An exposed β-strand poses a twofold chemical problem for a binder: its backbone needs hydrogen-bond partners, while its mix of aromatic, aliphatic and charged side chains needs a complementary surface. Such a site was addressed here with a 67-residue minibinder against an SseB protein N-terminal domain-containing protein from Agrilactobacillus. All structures and binding effects were computed from modelled interfaces, and none was measured.

Target sequence: MRVLDFLALIRTLNRQTLFYFETSDKTIIPIVDFKIENEHLVFLTAANQKPRQQWELFVLLQQKELLPHLLYVQEAKQQSQAVFGFRLENGKALVQ

Starting binder: QNDIDTYIYQLGKIKLILDLPKDGDEDKAVAIIIGKKDKKSKELAKKGIEKFFPNPPLKKKILSALQ

Structure prediction before any mutation:
């Protein structure tokens, strides 16, 4: 999905909602930052760090040049994968 | 505590909201499909559903709702 689409999905979530990546093995890793690779915006993950909140993602990502990028997520040193959506759990959004 | 998992996906121009019982009772599952069902978005949605929801009864229910 585009960054624009992602922001539209999360708009109604609580501003303090915490964002994590959930792997196929059900490992949950904080989303902490992002990088740009070509036409992709890649969420960066790091264990033992504070996950980004919903309001922080809006501040960081709601920029004209970022909105058309395809949203990806990367587990440390692994190949990035496309983001399709998220699961909601107790104040957390678990990106998949 | 909550017996329902909520999933929110964007598949092309289609937004998919799924409330899935944790006990696997697919008769209690709710799927809400919103957006323009153009050919590209239907193809993306089919691929996403096959990837994330491989279980035949729920998968079949969601795919038929995309038509």
């Amino acid at each position: 999905m585009r960054v624009l689409d992602f922001l539209a999905l999360i708009r109604t979530l609580n501003r303090q909602t915490l964002f994590y990546f959930e792997t196929s093995d059900k490992t949950i890793i904080p989303i902490v930052d992002f990088k740009i690779e070509n036409e992709h915006l890649v969420f960066l993950t790091a264990a033992n760090q504070k996950p980004r909140q919903q309001w922080e993602l809006f501040v960081l990502l709601q920029q004209k040049e970022l909105l058309p990028h395809l949203l990806y997520v990367q587990e440390a040193k692994q190949q990035s994968q496309a983001v399709f959506g998220f699961r909601l759990e107790n104040g957390k959004a678990l990106v998949q | 505590q909550n017996d329902i998992d909520t999933y929110i996906y964007q598949l092309g121009k289609i937004k998919l909201i799924l409330d899935l019982p944790k006990d696997g009772d697919e008769d209690k599952a709710v799927a809400i499909i919103i957006g323009k069902k153009d050919k590209k978005s239907k193809e993306l949605a089919k691929k996403g559903i096959e990837k994330f929801f491989p279980n035949p009864p729920l998968k079949k229910k969601i795919l038929s709702a995309l038509q």

The binder's first strand paired with the target's Phe84 to Leu88 through backbone hydrogen bonds from binder residues Thr6, Ile8 and Gln10. Each design was made from, and compared with, the best one so far, termed the template. All replacements were in the binder.

The first design combined Gln10His, Leu11Lys and Lys15Phe. Gln10 had bonded to the backbone of target Phe84 and touched target Met1, Asp5 and Leu9; Leu11 had rested on that phenylalanine and Lys15 on the target's Leu9. Per the model, these replacements probably lowered affinity sharply, and they were discarded. No reliable binding mode emerged. A charge beside the aromatic ring may have been unfavorable, but the effects could not be separated.

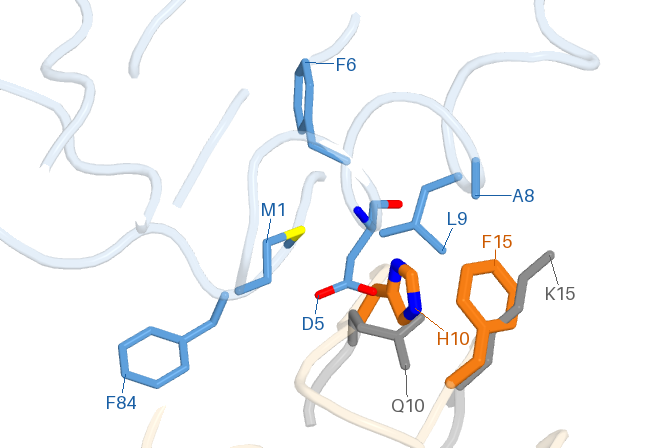
Gln10His and Lys15Phe overlaid on the template's pose near target Met1, Asp5, Leu9 and Phe84, with old side chains gray, new ones orange and target residues blue. The close-ups each come from a single predicted structure, whose polar contacts are dashed; some don't hold up in repeat predictions, and the text doesn't count them.

Lys51Arg altered a residue in the binder's first helix that had only grazed target Phe84. Against the template, the variant was predicted to tie on affinity and was not kept. The arginine brushed target Gln81 and Phe84, apparently too lightly to matter.

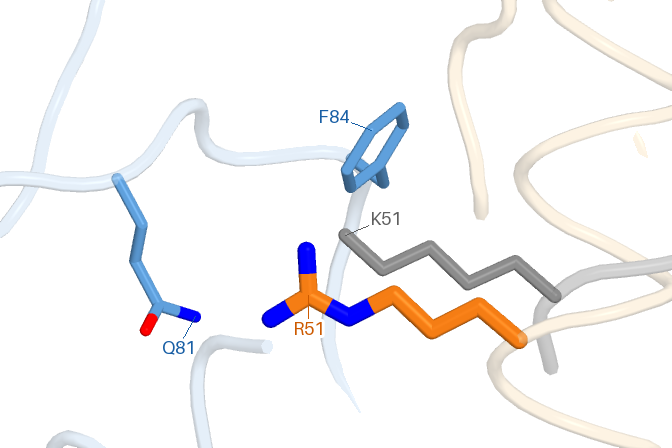
Lys51Arg beside target Gln81 and Phe84.

Asp5Asn, Thr6Val and Ile8Phe came together. Asp5 had formed a salt bridge with target Arg87, Thr6 had lain against target Leu88, and Ile8 against target Leu9, Phe86 and Leu88. With these replacements, affinity was expected to stay put, so the template stood. The salt bridge disappeared, as did packing from position 6 and contact between position 8 and target Leu9. The backbone bonds survived, suggesting that strand pairing mattered more than those contacts.

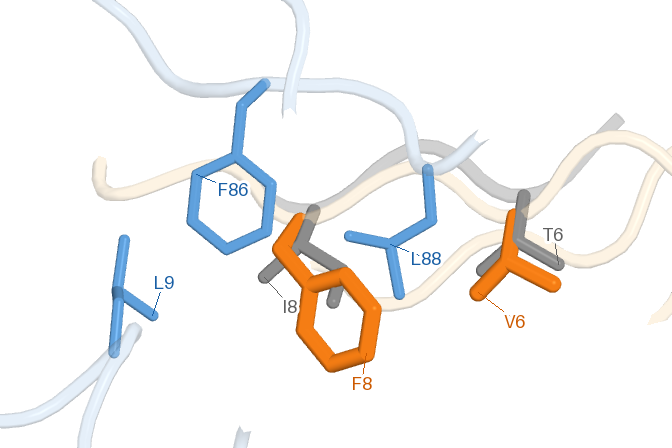
Ile8Phe and Thr6Val with target Leu9, Phe86 and Leu88.

Asp5Leu, Thr6Ser and Tyr9Asp changed the same two partners of target Arg87 and Leu88, plus a tyrosine that had covered target Phe84 and Gly85 and hydrogen-bonded to target Gln96. The model suggested that they left affinity far lower than before, and none was retained. The complex could not be modelled reliably. A carboxylate would plausibly suit that nonpolar patch poorly, although it was not tested alone.

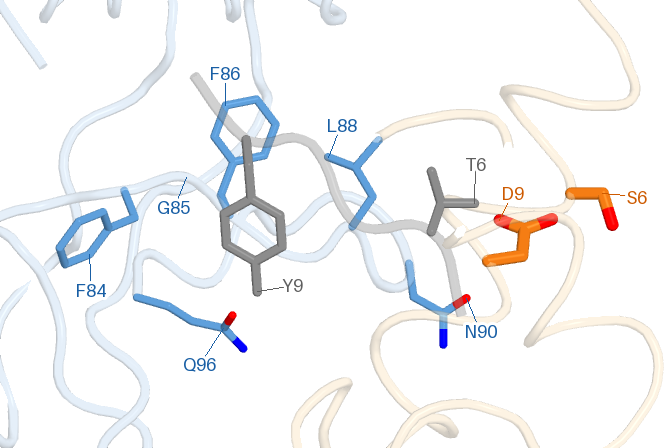
Tyr9Asp and Thr6Ser overlaid on the template's pose near target Phe84, Gly85, Leu88 and Gln96.

Thr6Gln was examined singly; the threonine had met target Leu88 through both packing and a backbone bond. Per the model, the replacement probably boosted affinity, and this design became the template. Glutamine kept the backbone bond but lost the packing, so the contacts did not explain the gain.

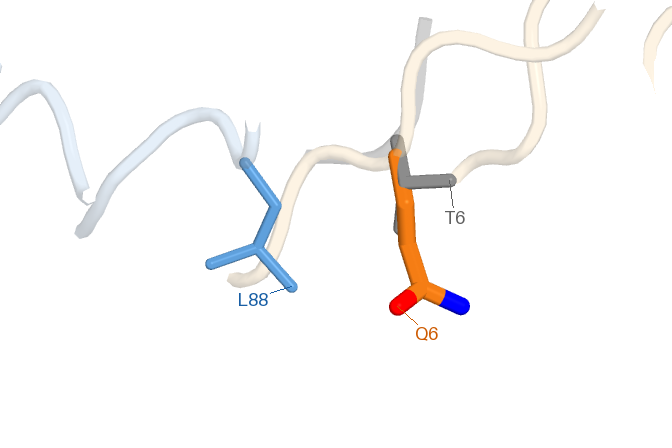
Thr6Gln next to target Leu88.

The next design carried Leu11Ala, Lys51Arg and Phe52Val. Leu11 had touched target Phe84, Lys51 had skimmed target Gln81 and Phe84, and Phe52 had contacted target Phe84 and Gln96. Against the template, the variant won on predicted affinity, and all three replacements were carried forward. Ala11 and Val52 kept their predecessors' partners, Arg51 hydrogen-bonded to the backbone of target Ala82, and binder Ile49 reached target Phe84. Since Lys51Arg alone had been neutral earlier, smaller neighbors may have let the helix settle differently.

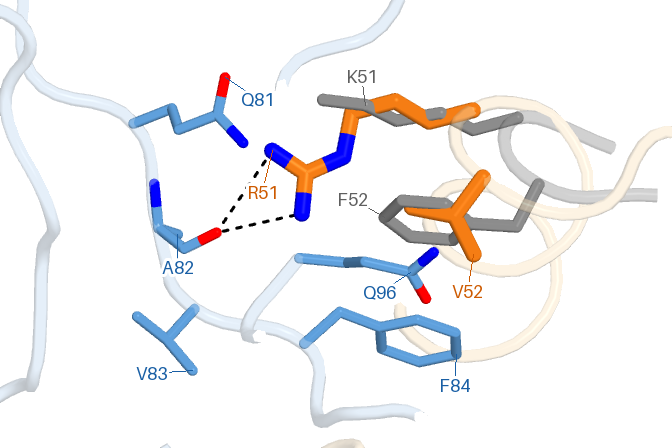
Phe52Val and Lys51Arg with target Gln81, Ala82, Phe84 and Gln96.

Tyr9Leu was paired with Ser64Lys. Tyr9 had contacted target Phe84, Gly85 and Gln96, whereas Ser64, in the second helix, had no steady partner. With this pair, affinity was expected to decrease steeply, and the template was unchanged. Leucine still covered target Phe84 and Gly85 but could not hydrogen-bond to Gln96. Lys64 made no lasting contact, which pointed to position 9.

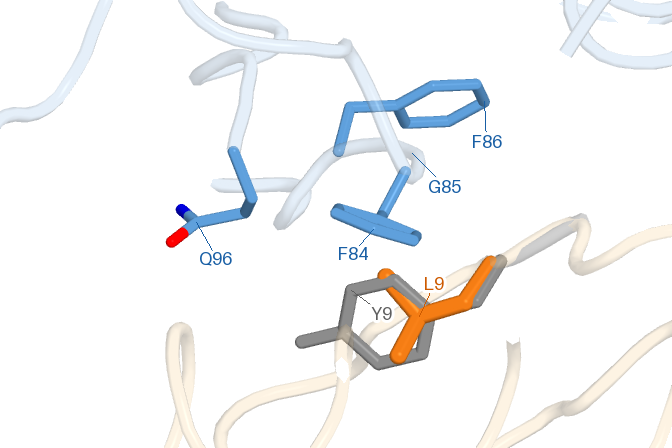
Tyr9Leu, from the design with Ser64Lys, beside target Phe84, Gly85 and Gln96.

Tyr9Leu was then applied alone to the same tyrosine. The model suggested that it left affinity much lower than before, and it was set aside. Besides the bond to target Gln96, binder Ile49 and Val52 lost target Phe84 and binder Gln10 lost target Asp5, although Arg51 gained contact with Phe84. With alanine at position 11, leucine may have left too little bulk around the target's ring.

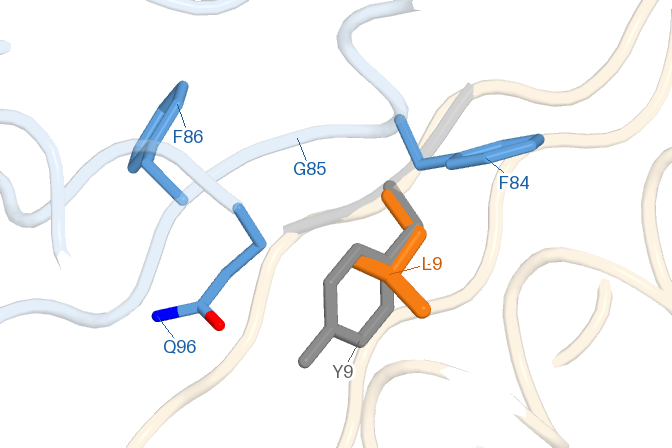
Tyr9Leu alone, with target Phe84, Gly85 and Gln96.

Tyr9Leu was next combined with Ala11Leu, which restored the starting residue where alanine had touched target Phe84. Per the model, the pair probably raised affinity, and it entered the template. The same contacts were lost as with Tyr9Leu alone, but both leucines met target Phe84, and Arg51 now also lay against target Gln81 and bonded to the backbone of target Gln96. Leu11 thus reversed the outcome of Tyr9Leu, perhaps by supplying missing bulk and helping to seat the arginine.

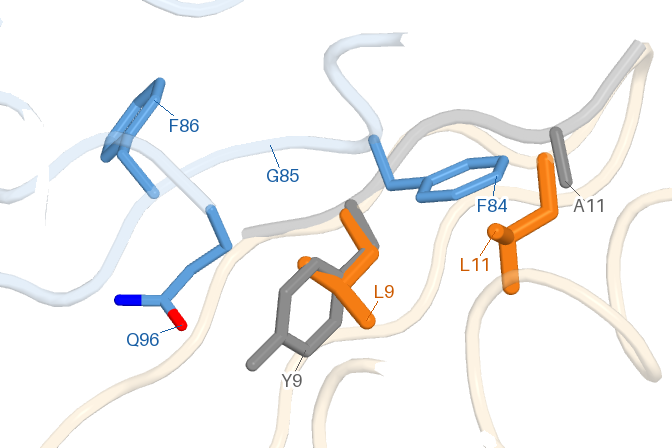
Tyr9Leu and Ala11Leu with target Phe84, Gly85 and Gln96.

Gln6Phe and Tyr7Asn changed a residue backbone-bonded to target Leu88 and a ring lying against target Arg87. Against the template, the variant lost heavily on predicted affinity and was dropped. Its placement was uncertain. Aromatic rings pair well with arginine, so removing the tyrosine may have contributed, as may the new ring at position 6.

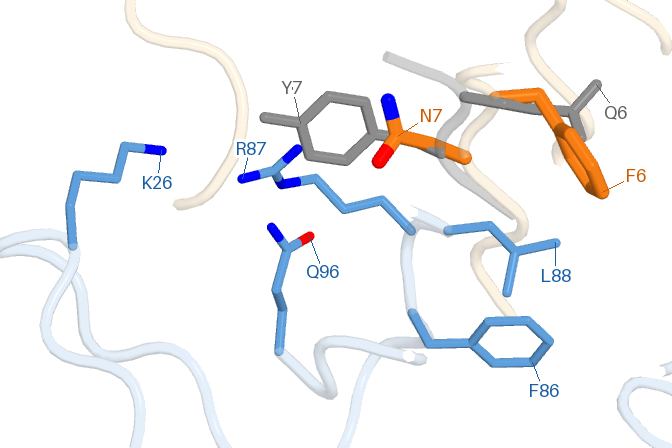
Gln6Phe and Tyr7Asn near target Phe86, Arg87 and Leu88.

Gln6Arg and Ile8Glu affected the backbone partner of target Leu88 and an isoleucine touching target Leu9 and Phe86. With these replacements, affinity was expected to fall markedly, and neither was kept. No dependable complex was obtained. Glutamate would have brought charge to a hydrophobic patch, a likely but unisolated cause.

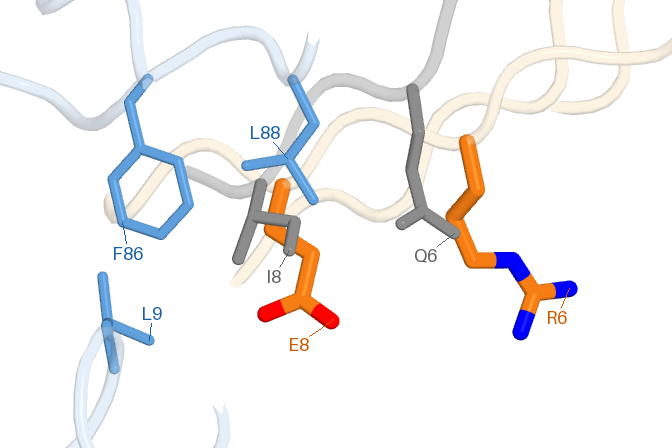
Ile8Glu and Gln6Arg overlaid on the template's pose near target Leu9, Phe86 and Leu88.

Leu9Trp accompanied Lys47Leu. Binder Leu9 had covered target Phe84 and Gly85, while Lys47 had only approached Phe84. The model suggested that the pair left affinity far lower, so the template remained. Tryptophan kept that packing and hydrogen-bonded to target Gln96, Leu47 stayed marginal, and binder Gln10 regained target Asp5. However, Arg51 lost its bond to the target's Gln96 backbone, possibly because the large ring competed for space.

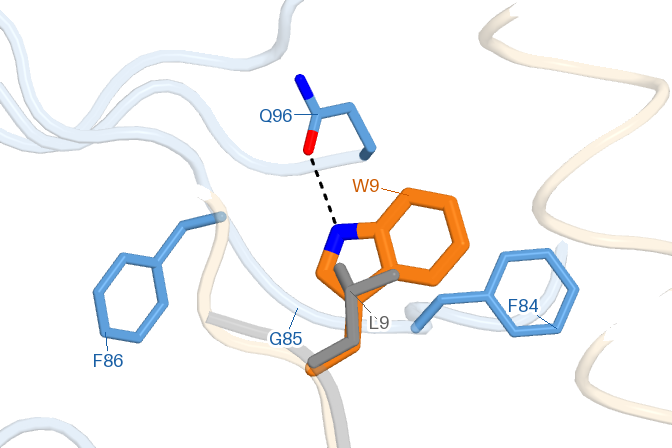
Leu9Trp beside target Phe84, Gly85 and Gln96.

Asp5Pro, Leu9Ala and Gln10Phe altered the binder's salt bridge to target Arg87, its cover over target Phe84 and Gly85, and a residue touching target Met1 and the Phe84 backbone. Per the model, they probably reduced affinity severely, and all were discarded. The binder found no well-defined position. Proline's poor fit in strands, lost packing or added bulk could each have been responsible.

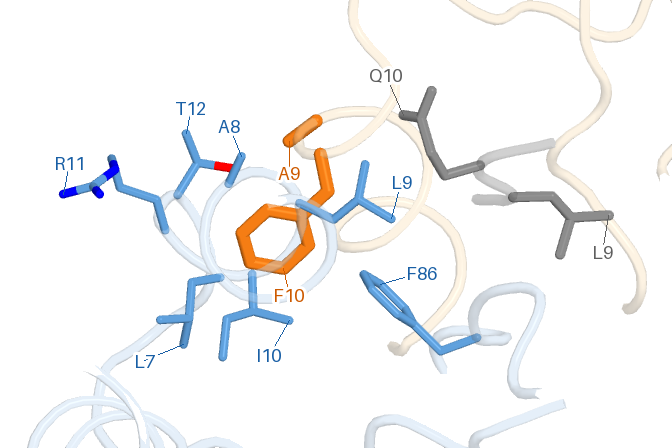
Gln10Phe and Leu9Ala overlaid on the template's pose near target Ala8, Leu9, Ile10 and Phe86.

Gln6Tyr singly replaced the backbone partner of target Leu88. Against the template, the variant was predicted to lose by a wide margin and was not adopted. The backbone bond persisted, but the ring added no packing, and binder Lys22 came close to target Arg87. Repulsion between those positive charges may have contributed.

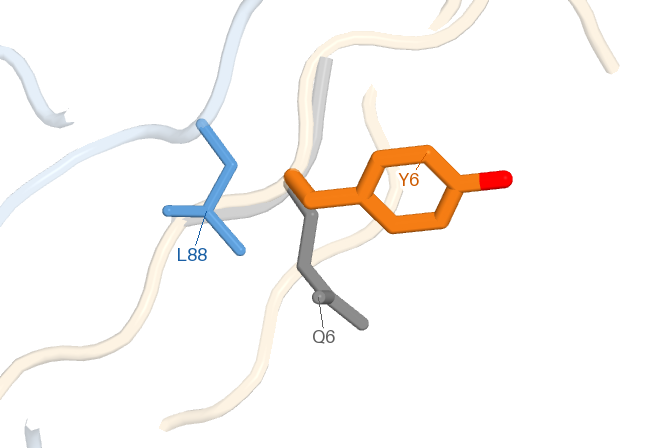
Gln6Tyr next to target Leu88.

Ile8Glu, Leu9Ala and Arg51Lys were introduced together. Ile8 had touched target Leu9 and Phe86, and binder Leu9 target Phe84 and Gly85; Arg51 had contacted target Gln81 and Phe84 and bonded to the Ala82 and Gln96 backbones. With this set, affinity was expected to decrease greatly, and the template was retained. No credible arrangement was found, plausibly because hydrophobic cover and the guanidinium group were removed at once.

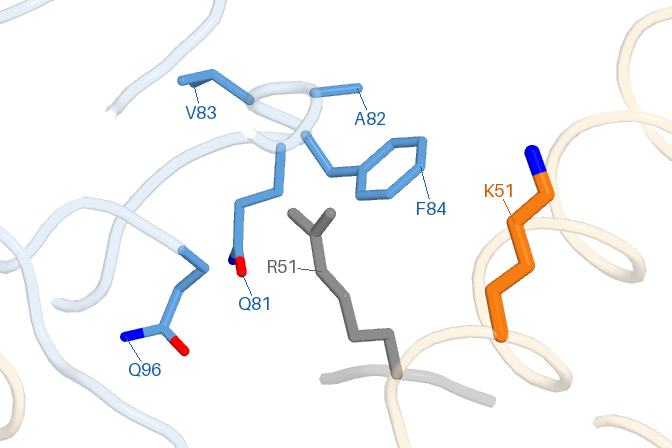
Arg51Lys overlaid on the template's pose near target Gln81, Ala82, Phe84 and Gln96.

Gln10His and Arg51Tyr changed the partner of target Met1 and the Phe84 backbone, along with the arginine bridging target Ala82 and Gln96. The model suggested that they left affinity far below the template's, and both were rejected. The docking was again unresolved. Tyrosine seemed unlikely to reproduce the bridge, but His10 had also appeared in the first design and might share the responsibility.

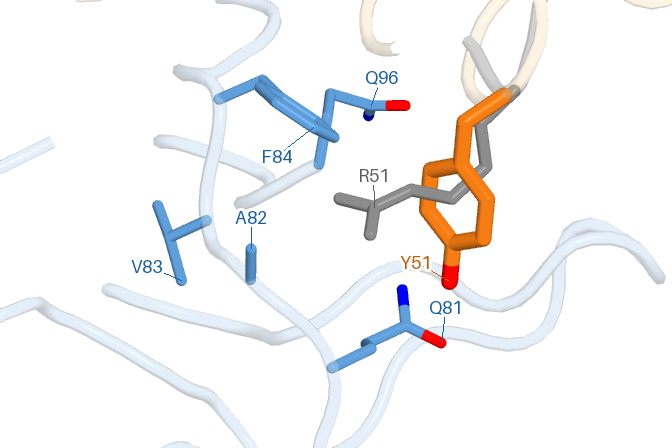
Arg51Tyr overlaid on the template's pose near target Gln81, Ala82, Phe84 and Gln96.

Arg51His replaced that bridging arginine alone. Per the model, it probably lowered affinity, and the template stayed. Histidine hydrogen-bonded to target Gln81 and touched target Phe84, and binder Gln10 regained target Asp5, but the bonds to the Ala82 and Gln96 backbones vanished. The shorter side chain presumably could not span them.

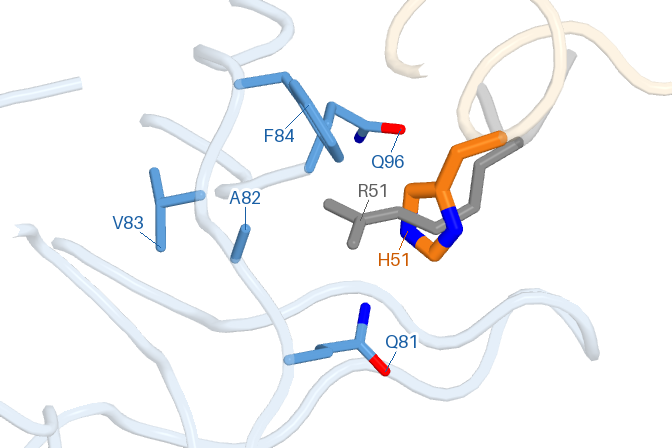
Arg51His with target Gln81, Ala82, Phe84 and Gln96.

The best design overall was the one that introduced Tyr9Leu with Ala11Leu. It differed from the start by Thr6Gln, Tyr9Leu, Lys51Arg and Phe52Val, had a confidently modelled interface, and was predicted to bind far more strongly.

Final binder: QNDIDQYILQLGKIKLILDLPKDGDEDKAVAIIIGKKDKKSKELAKKGIERVFPNPPLKKKILSALQ

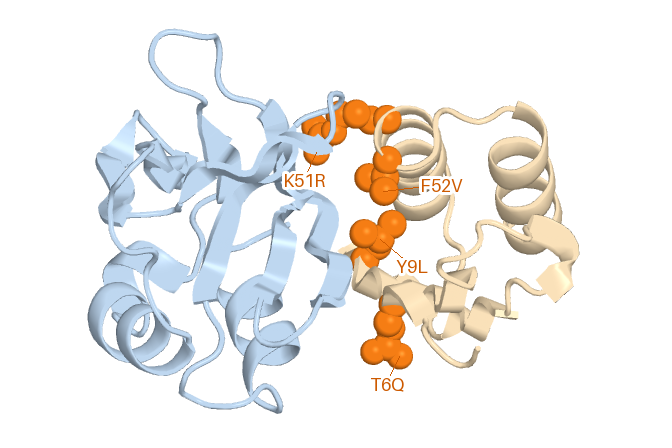
The final complex, with the target pale blue, the binder pale orange and side chains that differ from the start as orange spheres.

For this target, the predictions favored a binder strand whose positions 6, 8 and 10 paired with the backbones of target Leu88, Phe86 and Phe84. Around target Phe84 they favored leucine at binder position 9 only together with Leu11, and a long hydrogen-bond donor, arginine, at position 51 to reach the target's Ala82 and Gln96 backbones, with valine alongside at 52. Glutamine was preferred at position 6 and a hydrophobic residue at 8. Binder Tyr7 and Asp5 remained against target Arg87, although the salt bridge appeared dispensable in one combination, and Gln10 and Lys15 remained against target Met1 and Leu9, respectively. The predictions disfavored tyrosine at 6 and histidine at 51. On the weaker evidence of combined replacements, they also argued against charge at 8, 9 or 11, alanine or tryptophan at 9, rings at 10, and loss of the ring at 7.